A nanobody against the PepSY domain-containing protein of Fibrella

The starting design was a 126-residue nanobody that sat across a loop and the neighbouring strands of a PepSY domain-containing protein from Fibrella. All structures and effects described here are model predictions, and none has been tested experimentally.

Target sequence: MPQLTEQEVIKMAAQALQTHKMGFDPLEGFQARYVENKSLRDGQIDSVWIVSYVTPPSSFDQHDHFMYISDSRGEILYIITQSGYVG

Starting nanobody: QVQLQESGGGLVQAGGSLRLSCAASGNTSGIYGMGWYRQAPGKERELVASITSNGYIYYADSVKGRFTISRDNAKNTVYLQMNSLKPEDTAVYYCAAVSILFDSDTLSRPDRHYYWGQGTQVTVSS

Predicted complex (target, then binder):
């Protein structure tokens, strides 16, 4: 059972992007899903929220981004982008 | 296939109010984000306000405090209450919607489709 709510993780994601002046498409907003026992970038296993958003609809292709948030630690881990990891 | 029908545009004096409505019809399952863009002559189309089915709301800085977006999920309808209108709000306003169907166990690109209304003119006279 998740410790964070969907609303809490969406707020965390929006605040993080705004703070770091990173773009997203507000029409699509954020979708969050909870995944138990996810194998992470460093090989550790954790229960995480994966928050999906898309880059702004400006000039070229929009790209899907996936922000990983640890449910147990209550913190943003990293973002998976088309070119790799951020964070 | 989704169709968007705007209503509520018109001519109004500066300082006045208008309420836009946009009703979605057709295959509306999966509609996630709905909102309003506007385009004035010689300008690029800009997102004015949007609201998602899970409640995330966005406003452009130029309209914060004056415009309010709301959504009736049962009617698949989004509303834009526009108060304290200014001549610079004059534009064609377009309803937009996006459907997003995520595969729950994959990080692959989600299946998404964008839909646009035909636009409704808002003219604010001084």
């Amino acid at each position: 059972m998740p410790q964070l709510t969907e609303q809490e993780v969406i707020k965390m994601a929006a605040q993080a992007l705004q703070t770091h002046k990173m773009g997203f498409d507000p029409l699509e907003g954020f979708q969050a899903r909870y995944v138990e026992n996810k194998s992470l970038r460093d090989g550790q296993i954790d229960s995480v929220w994966i928050v999906s958003y898309v880059t702004p609809p400006s000039s070229f292709d929009q790209h899907d981004h996936f922000m990983y948030i640890s449910d147990s630690r209550g913190e943003i881990l990293y973002i998976i982008t088309q070119s790799g990891y951020v964070g | 296939q989704v169709q968007l029908q705007e209503s509520g545009g018109g001519l109004v004096q500066a300082g006045g109010s208008l309420r836009l409505s946009c009703a979605a019809s057709g295959n509306t399952s999966g509609i996630y984000g709905m909102g309003w863009y506007r385009q004035a002559p010689g300008k690029e189309r800009e997102l004015v306000a949007s609201i998602t089915s899970n409640g995330y709301i966005y406003y452009a800085d130029s309209v914060k405090g004056r415009f309010t977006i709301s959504r009736d999920n049962a009617k698949n309808t989004v509303y834009l209450q526009m108060n304290s209108l200014k001549p610079e709000d004059t534009a064609v306003y377009y309803c937009a919607a996006v459907s997003i169907l995520f595969d729950s166990d994959t990080l692959s690109r989600p299946d998404r489709h964008y839909y646009w209304g035909q636009g409704t003119q808002v003219t604010v006279s001084s």

Numbering runs sequentially along each chain, without an antibody scheme. The binder's CDR2 lay against target Phe24, Pro26 and Phe30, while CDR3 reached over the strands to Gln31, Arg33, Ile50, Ser52 and Phe66. Both CDR1 and CDR3 touched target Glu28. Each step mutated the current lead, the best design up to that point. Mutated residues are always the binder's, and the residues they contact are the target's.

Step 1. Leucine went in place of Tyr32, lysine in place of Val98 and asparagine in place of Pro110. Tyr32 had touched Glu28, Phe30 and Gln31, Val98 had rested on Leu27 and Glu28, and Pro110 on Asp64. Predicted binding was about unchanged, and the starting design stayed. Lys98 formed salt bridges with Asp25 and Glu28, but Leu32 kept only Glu28 and Asn110 had no steady partner, so gains and losses may have cancelled.

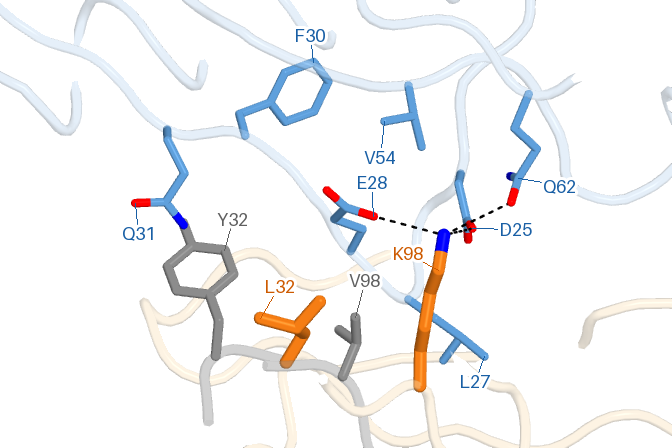
Lys98 and Leu32 near target Asp25, Leu27 and Glu28, with old side chains gray, new ones orange and target residues blue. Only one of the repeated predictions is pictured each time, with dashes for its possible hydrogen bonds; the description keeps to bonds found in a majority of the models.

Step 2. Arginine was put in place of Ser108 in CDR3, which had only grazed Phe66. This was predicted to boost binding greatly, and the variant became the current lead. Arg108 packed against Phe66 and Asp64 and formed a salt bridge with the latter. Its length and positive charge probably suited a site where an aromatic ring lies near an acid.

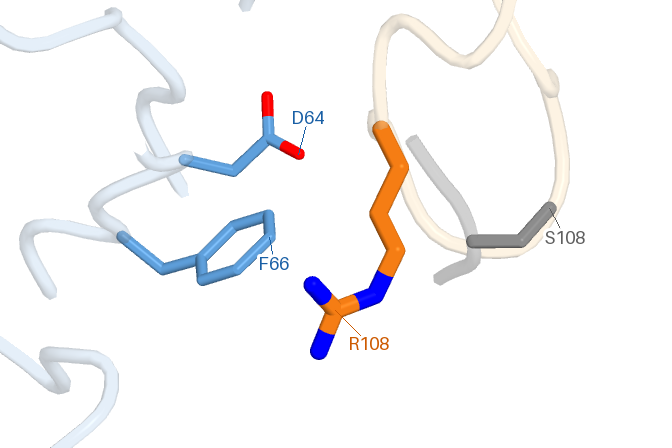
Arginine in place of Ser108 by target Asp64 and Phe66, with the old binder laid onto the new pose.

Step 3. Serine replaced Thr106, which also lay just within reach of Phe66. The variant was a poorer predicted binder and was dropped. Ser106 had no steady contact, and binder Arg109 lost hydrogen bonds to Gly29 and Asp64. The missing methyl group may have mattered indirectly, through the shape of this version of CDR3.

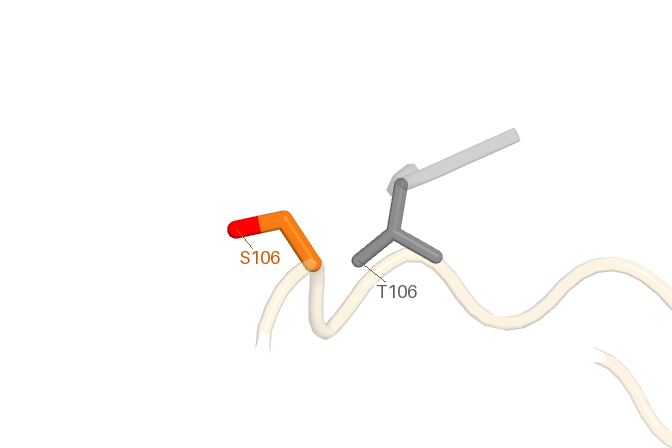
Serine in place of Thr106, with no target residue close enough to draw.

Step 4. Tryptophan went in place of Tyr56, alanine in place of Val98 and methionine in place of Arg112. Tyr56 had covered Ile10, Ala14, Phe24, Pro26 and Phe30, Val98 had touched Leu27 and Glu28, and Arg112 had paired with Glu28. The set was predicted to be very harmful and was discarded. No reliable bound arrangement emerged, so crowding by the larger ring, lost packing and lost charge all remained possible causes.

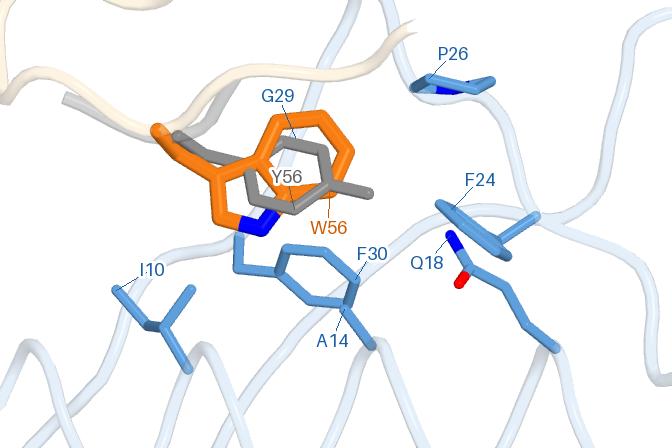
Tryptophan in place of Tyr56, laid onto the earlier design's pose among target Ile10, Phe24, Pro26 and Phe30.

Step 5. Serine was tried again in place of Thr106, with proline in place of Leu107 and leucine in place of Pro110. Thr106 had skimmed Phe66, Leu107 had packed against Arg33, Ile50, Ser52 and Phe66, and Pro110 had by then no steady contact. The variant was predicted to bind better and became the current lead. Pro107 kept the leucine's contacts and added Gln31, while Ser106 brushed Arg33 and Leu110 stayed free. Binder Arg109 gained Ser52, though Arg108 left Asp64. Moving the proline may have shaped the loop to fit the strands, but no single mutation could be credited.

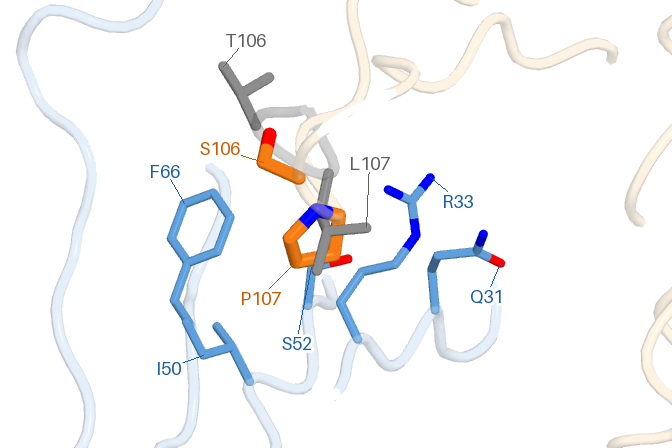
Pro107 and Ser106 near target Gln31, Arg33, Ile50, Ser52 and Phe66.

Step 6. Lysine took the place of Leu101, a CDR3 residue without a steady partner. The mutation was predicted to be harmless but brought no gain, and was not kept. Lys101 found no partner either, which probably explained the tolerance.

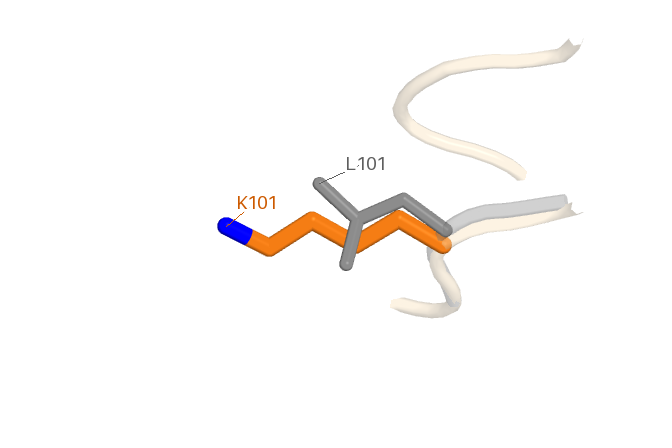
Lysine in place of Leu101, with no target residue within drawing range.

Step 7. Threonine went in place of Val98, arginine in place of Ile100 and glycine in place of Ser104. Val98 had touched Leu27, both it and Ile100 had packed on Glu28, and the backbone of Ser104 had hydrogen-bonded to Arg33. The variant was far inferior by the score and was dropped. Thr98 kept the valine's contacts, and Arg100 gained a salt bridge with Glu28 and a hydrogen bond to Gln31. However, Gly104 hardly reached Arg33, and binder Tyr56 slipped off Ala14 and Pro26. The new polar contacts apparently did not repay the lost packing.

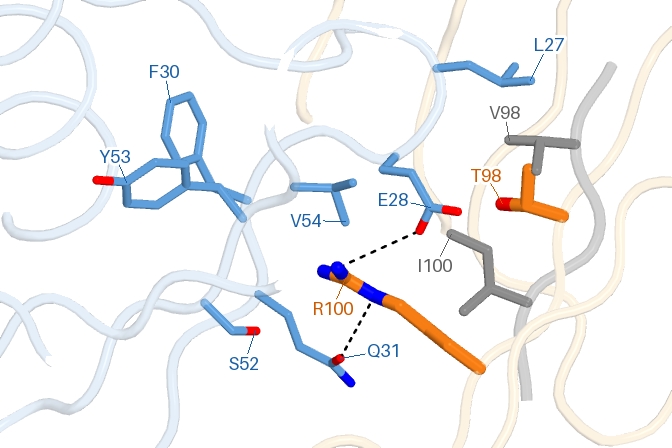
Arg100 and Thr98 near target Leu27, Glu28 and Gln31.

Step 8. Phenylalanine was put in place of Tyr56, whose ring lay on Ala14, Phe24, Pro26 and Phe30. Predicted binding held level, and the current lead stood. Phe56 made the same contacts, suggesting that this hydrophobic patch needed the ring and had little use for the hydroxyl.

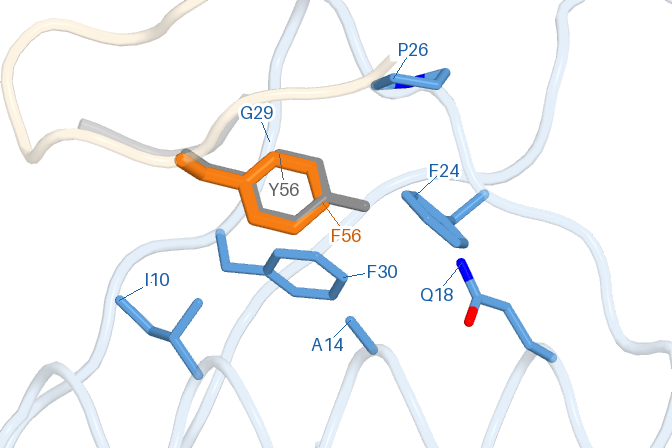
Phenylalanine in place of Tyr56 beside target Ala14, Phe24, Pro26 and Phe30.

Step 9. Phenylalanine went in place of both Tyr32 and Tyr56, and threonine in place of Ser99. Tyr32 had packed on Glu28 and hydrogen-bonded to Phe30 and Gln31, Tyr56 had covered the hydrophobic patch, and Ser99 had lacked a steady contact. The combination was superior by the score and became the current lead. Phe32 kept only Glu28, Phe56 added Ile10 and Thr99 remained free. Elsewhere, binder Ser106 reached Tyr85, and Arg109 packed against Val54 and Asp64. Since Phe56 alone had been neutral, the gain probably involved the other mutations, perhaps through a resettling of CDR3.

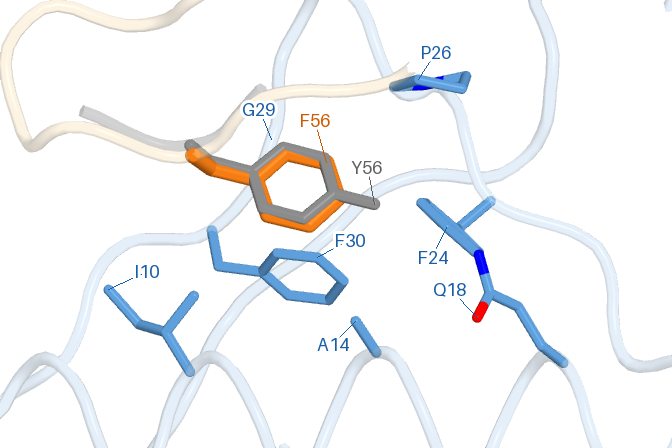
Phenylalanine in place of Tyr56 among target Ile10, Ala14, Phe24, Pro26 and Phe30.

Step 10. Arginine in place of Ile100 was combined with lysine in place of Leu101 and glycine in place of Ser104. Ile100 had rested on Glu28, Leu101 had been free, and Ser104 now only grazed Arg33. This was predicted to diminish binding and was not kept. Arg100 bonded to Glu28, Gln31 and Ser52, Lys101 brushed Gln31, and the Gly104 backbone bonded to Arg33, but binder Pro107 lost its packing on Gln31 and Arg33. As in step 7, a variant with Arg100 appeared to trade packing for polar contacts.

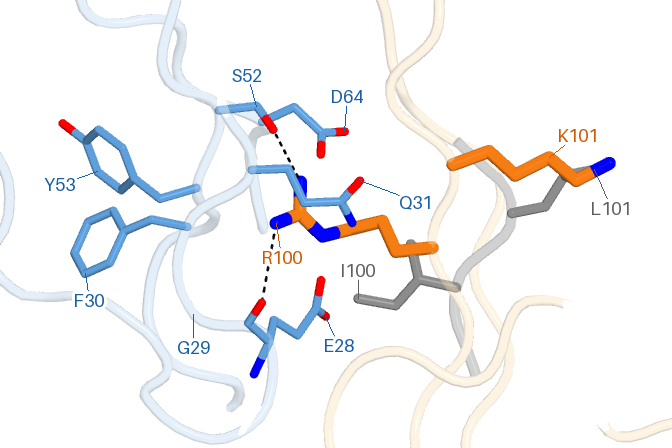
Arg100 and Lys101 near target Glu28, Gln31 and Ser52.

Step 11. In CDR2, isoleucine replaced Thr52, threonine replaced Gly55 and glutamate replaced Phe56. Thr52 had skirted the loop from Pro26 to Gly29, Gly55 had had no steady contact, and Phe56 had filled the hydrophobic patch. The variant was predicted to bind much worse and was discarded. Ile52 and Thr55 added nothing, Glu56 scarcely met the patch, and binder Asn54 lost its hydrogen bonds to Gln7 and Phe30. A charge facing a nonpolar surface was the likeliest cause.

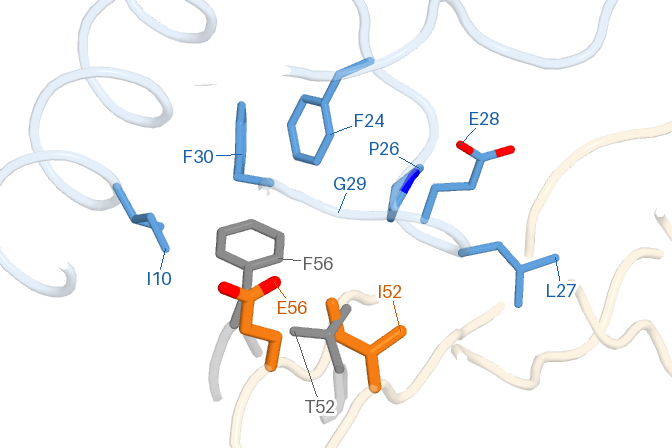
Glu56 and Ile52 near target Ile10, Phe24, Pro26 and Phe30.

Step 12. Methionine went in place of Gly35, valine in place of Tyr58 and tryptophan in place of Phe102. The old residues had brushed Leu27, packed on Pro26 and packed on Gln31, respectively. The result was a far poorer predicted binder and was dropped. Met35 pressed on Leu27, Val58 touched Phe24 and Pro26, and Trp102 stayed on Gln31. Binder Ser50 lost Leu27 and Phe56 lost Pro26, so added bulk may have displaced the target loop.

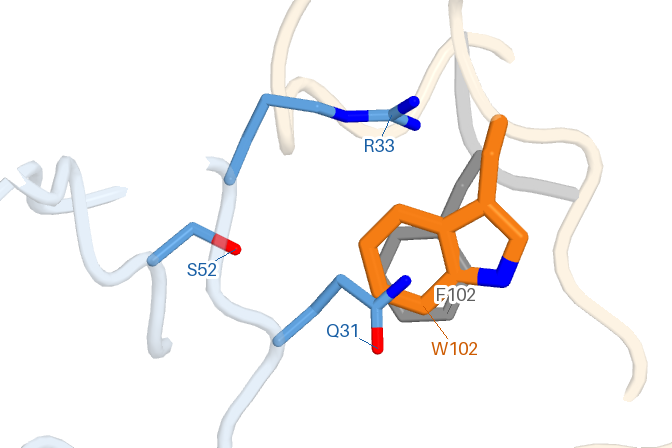
Tryptophan in place of Phe102 by target Gln31, Arg33 and Ser52.

Step 13. Arginine took the place of Thr52, asparagine of Ile100 and tyrosine of Asp103. Thr52 had bordered the Pro26 to Gly29 loop, Ile100 had packed on Glu28, and the Asp103 backbone had bonded to Arg33. These mutations were predicted to diminish binding sharply and were not kept. The complex could not be modelled with confidence, leaving no contacts to explain the loss, though arginine may have been too large for position 52.

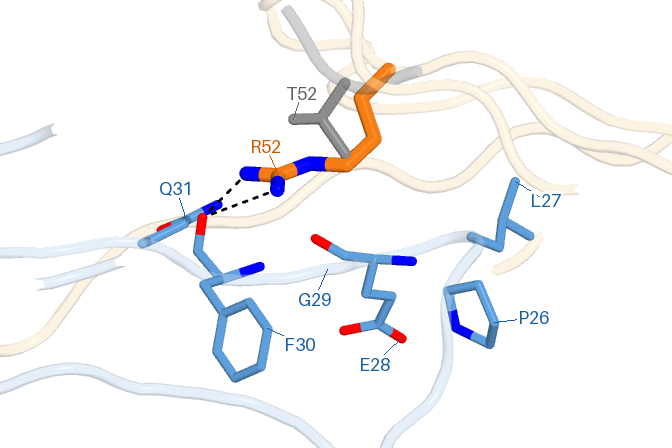
Arginine in place of Thr52 beside the target loop from Pro26 to Gln31.

Step 14. Valine went in place of Phe32, tyrosine in place of Phe56 and tyrosine in place of Arg109. Phe32 had touched Glu28 and Phe56 the hydrophobic patch. Arg109 had formed salt bridges with Glu28 and Asp64, hydrogen-bonded to Gly29 and Ser52, and packed on Tyr53 and Val54. By the score the variant was far inferior, and it was dropped. Val32 moved to Gln31, Tyr56 kept only Phe24 and Pro26, and Tyr109 had no steady contact. Losing the arginine's network probably mattered most, since tyrosine had served well at position 56 before.

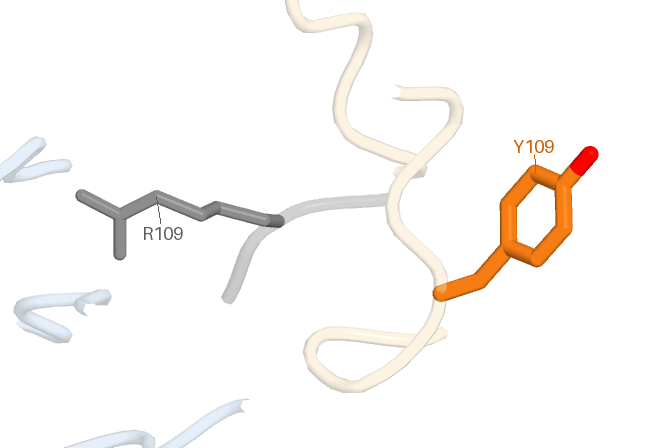
Tyrosine in place of Arg109, with the old binder laid onto the new pose and no target residue near enough to draw.

Step 15. Glycine replaced Ser50, arginine replaced Pro107 and phenylalanine replaced Arg112. Ser50 had bonded to the Pro26 backbone and touched Leu27, Pro107 had lain across the strands, and Arg112 had paired with Glu28. The set was predicted to be very harmful and was discarded. Gly50 and Phe112 only skimmed Leu27 and Glu28, respectively, while Arg107 lost Arg33, Ile50 and Phe66. Each mutation removed contacts, so any of them could have contributed.

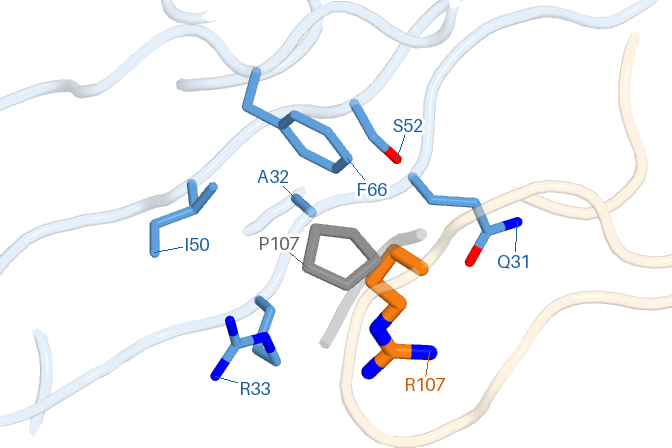
Arginine in place of Pro107 near target Gln31, Arg33, Ile50 and Phe66.

Step 16. Glycine alone was put in place of Ser104, at the edge of contact with Arg33. It was predicted to be harmless, with no gain, and the current lead remained. Gly104 touched Arg33 just as lightly. With Lys101 also neutral on an earlier lead, this pointed to Arg100 as the likely liability in step 10, and perhaps in step 7.

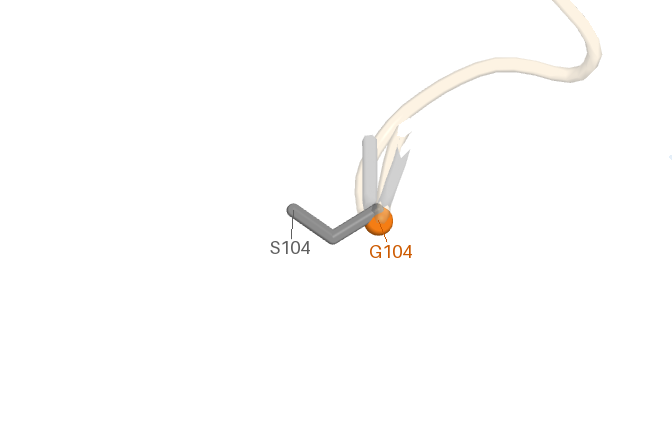
Glycine in place of Ser104, with no target residue close enough to show.

Step 17. Isoleucine went in place of both Gly35 and Ala96, which had each brushed Leu27, and arginine in place of Ser104, near Arg33. The variant was predicted to bind far worse and was dropped. Ile35 packed on Leu27, Ile96 had no steady contact, and Arg104 only grazed Arg33. As in step 12, binder Ser50 lost Leu27 and Phe56 lost Pro26, suggesting again that position 35 had no room for a large side chain.

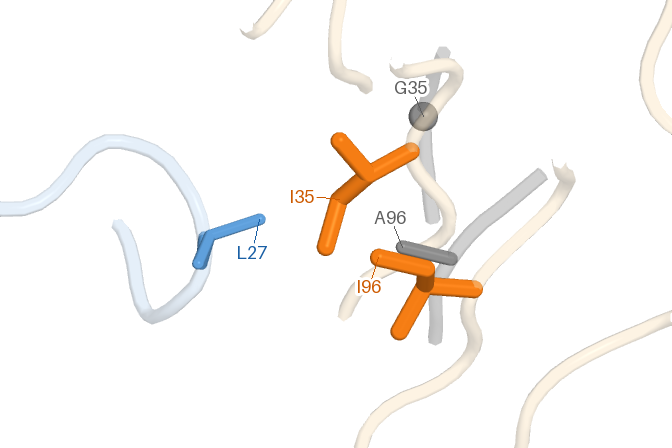
Isoleucine in place of Gly35 and Ala96 beside target Leu27.

The best design was that of step 9, carrying Phe32, Phe56, Thr99, Ser106, Pro107, Arg108 and Leu110. It was predicted to bind far better than the starting design, and its interface was modelled with confidence.

Final nanobody: QVQLQESGGGLVQAGGSLRLSCAASGNTSGIFGMGWYRQAPGKERELVASITSNGFIYYADSVKGRFTISRDNAKNTVYLQMNSLKPEDTAVYYCAAVTILFDSDSPRRLDRHYYWGQGTQVTVSS

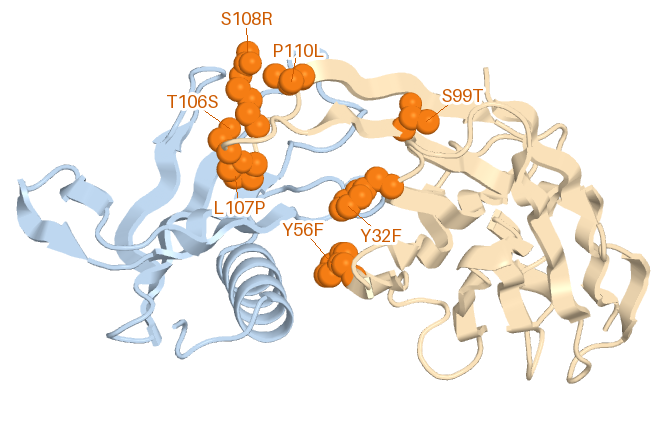
The final complex, with the target pale blue, the binder pale orange and the side chains that differ from the start as orange spheres.

Against this target, the predictions favored phenylalanine or tyrosine at binder position 56, covering the hydrophobic patch around target Phe24, Pro26 and Phe30. In CDR3, they favored a nonpolar residue at 107 on the target's strands, with proline in the best design, and arginine at 108 against target Phe66, the clearest single gain. Binder Arg109 and Arg112 supplied positive charge for target Glu28, with Arg109 also reaching Asp64. Around target Leu27 and Glu28, the preferred fit came from small binder residues at 35 and 50 and nonpolar Ile100, while positions 101 and 104 tolerated the single changes tried.

The predictions disfavored variants with a charge at binder position 56, bulk at 35, arginine at 100 or 107, or loss of Arg109 or Arg112, although these mutations were only seen in combinations. New salt bridges did not help when existing packing was given up along with them.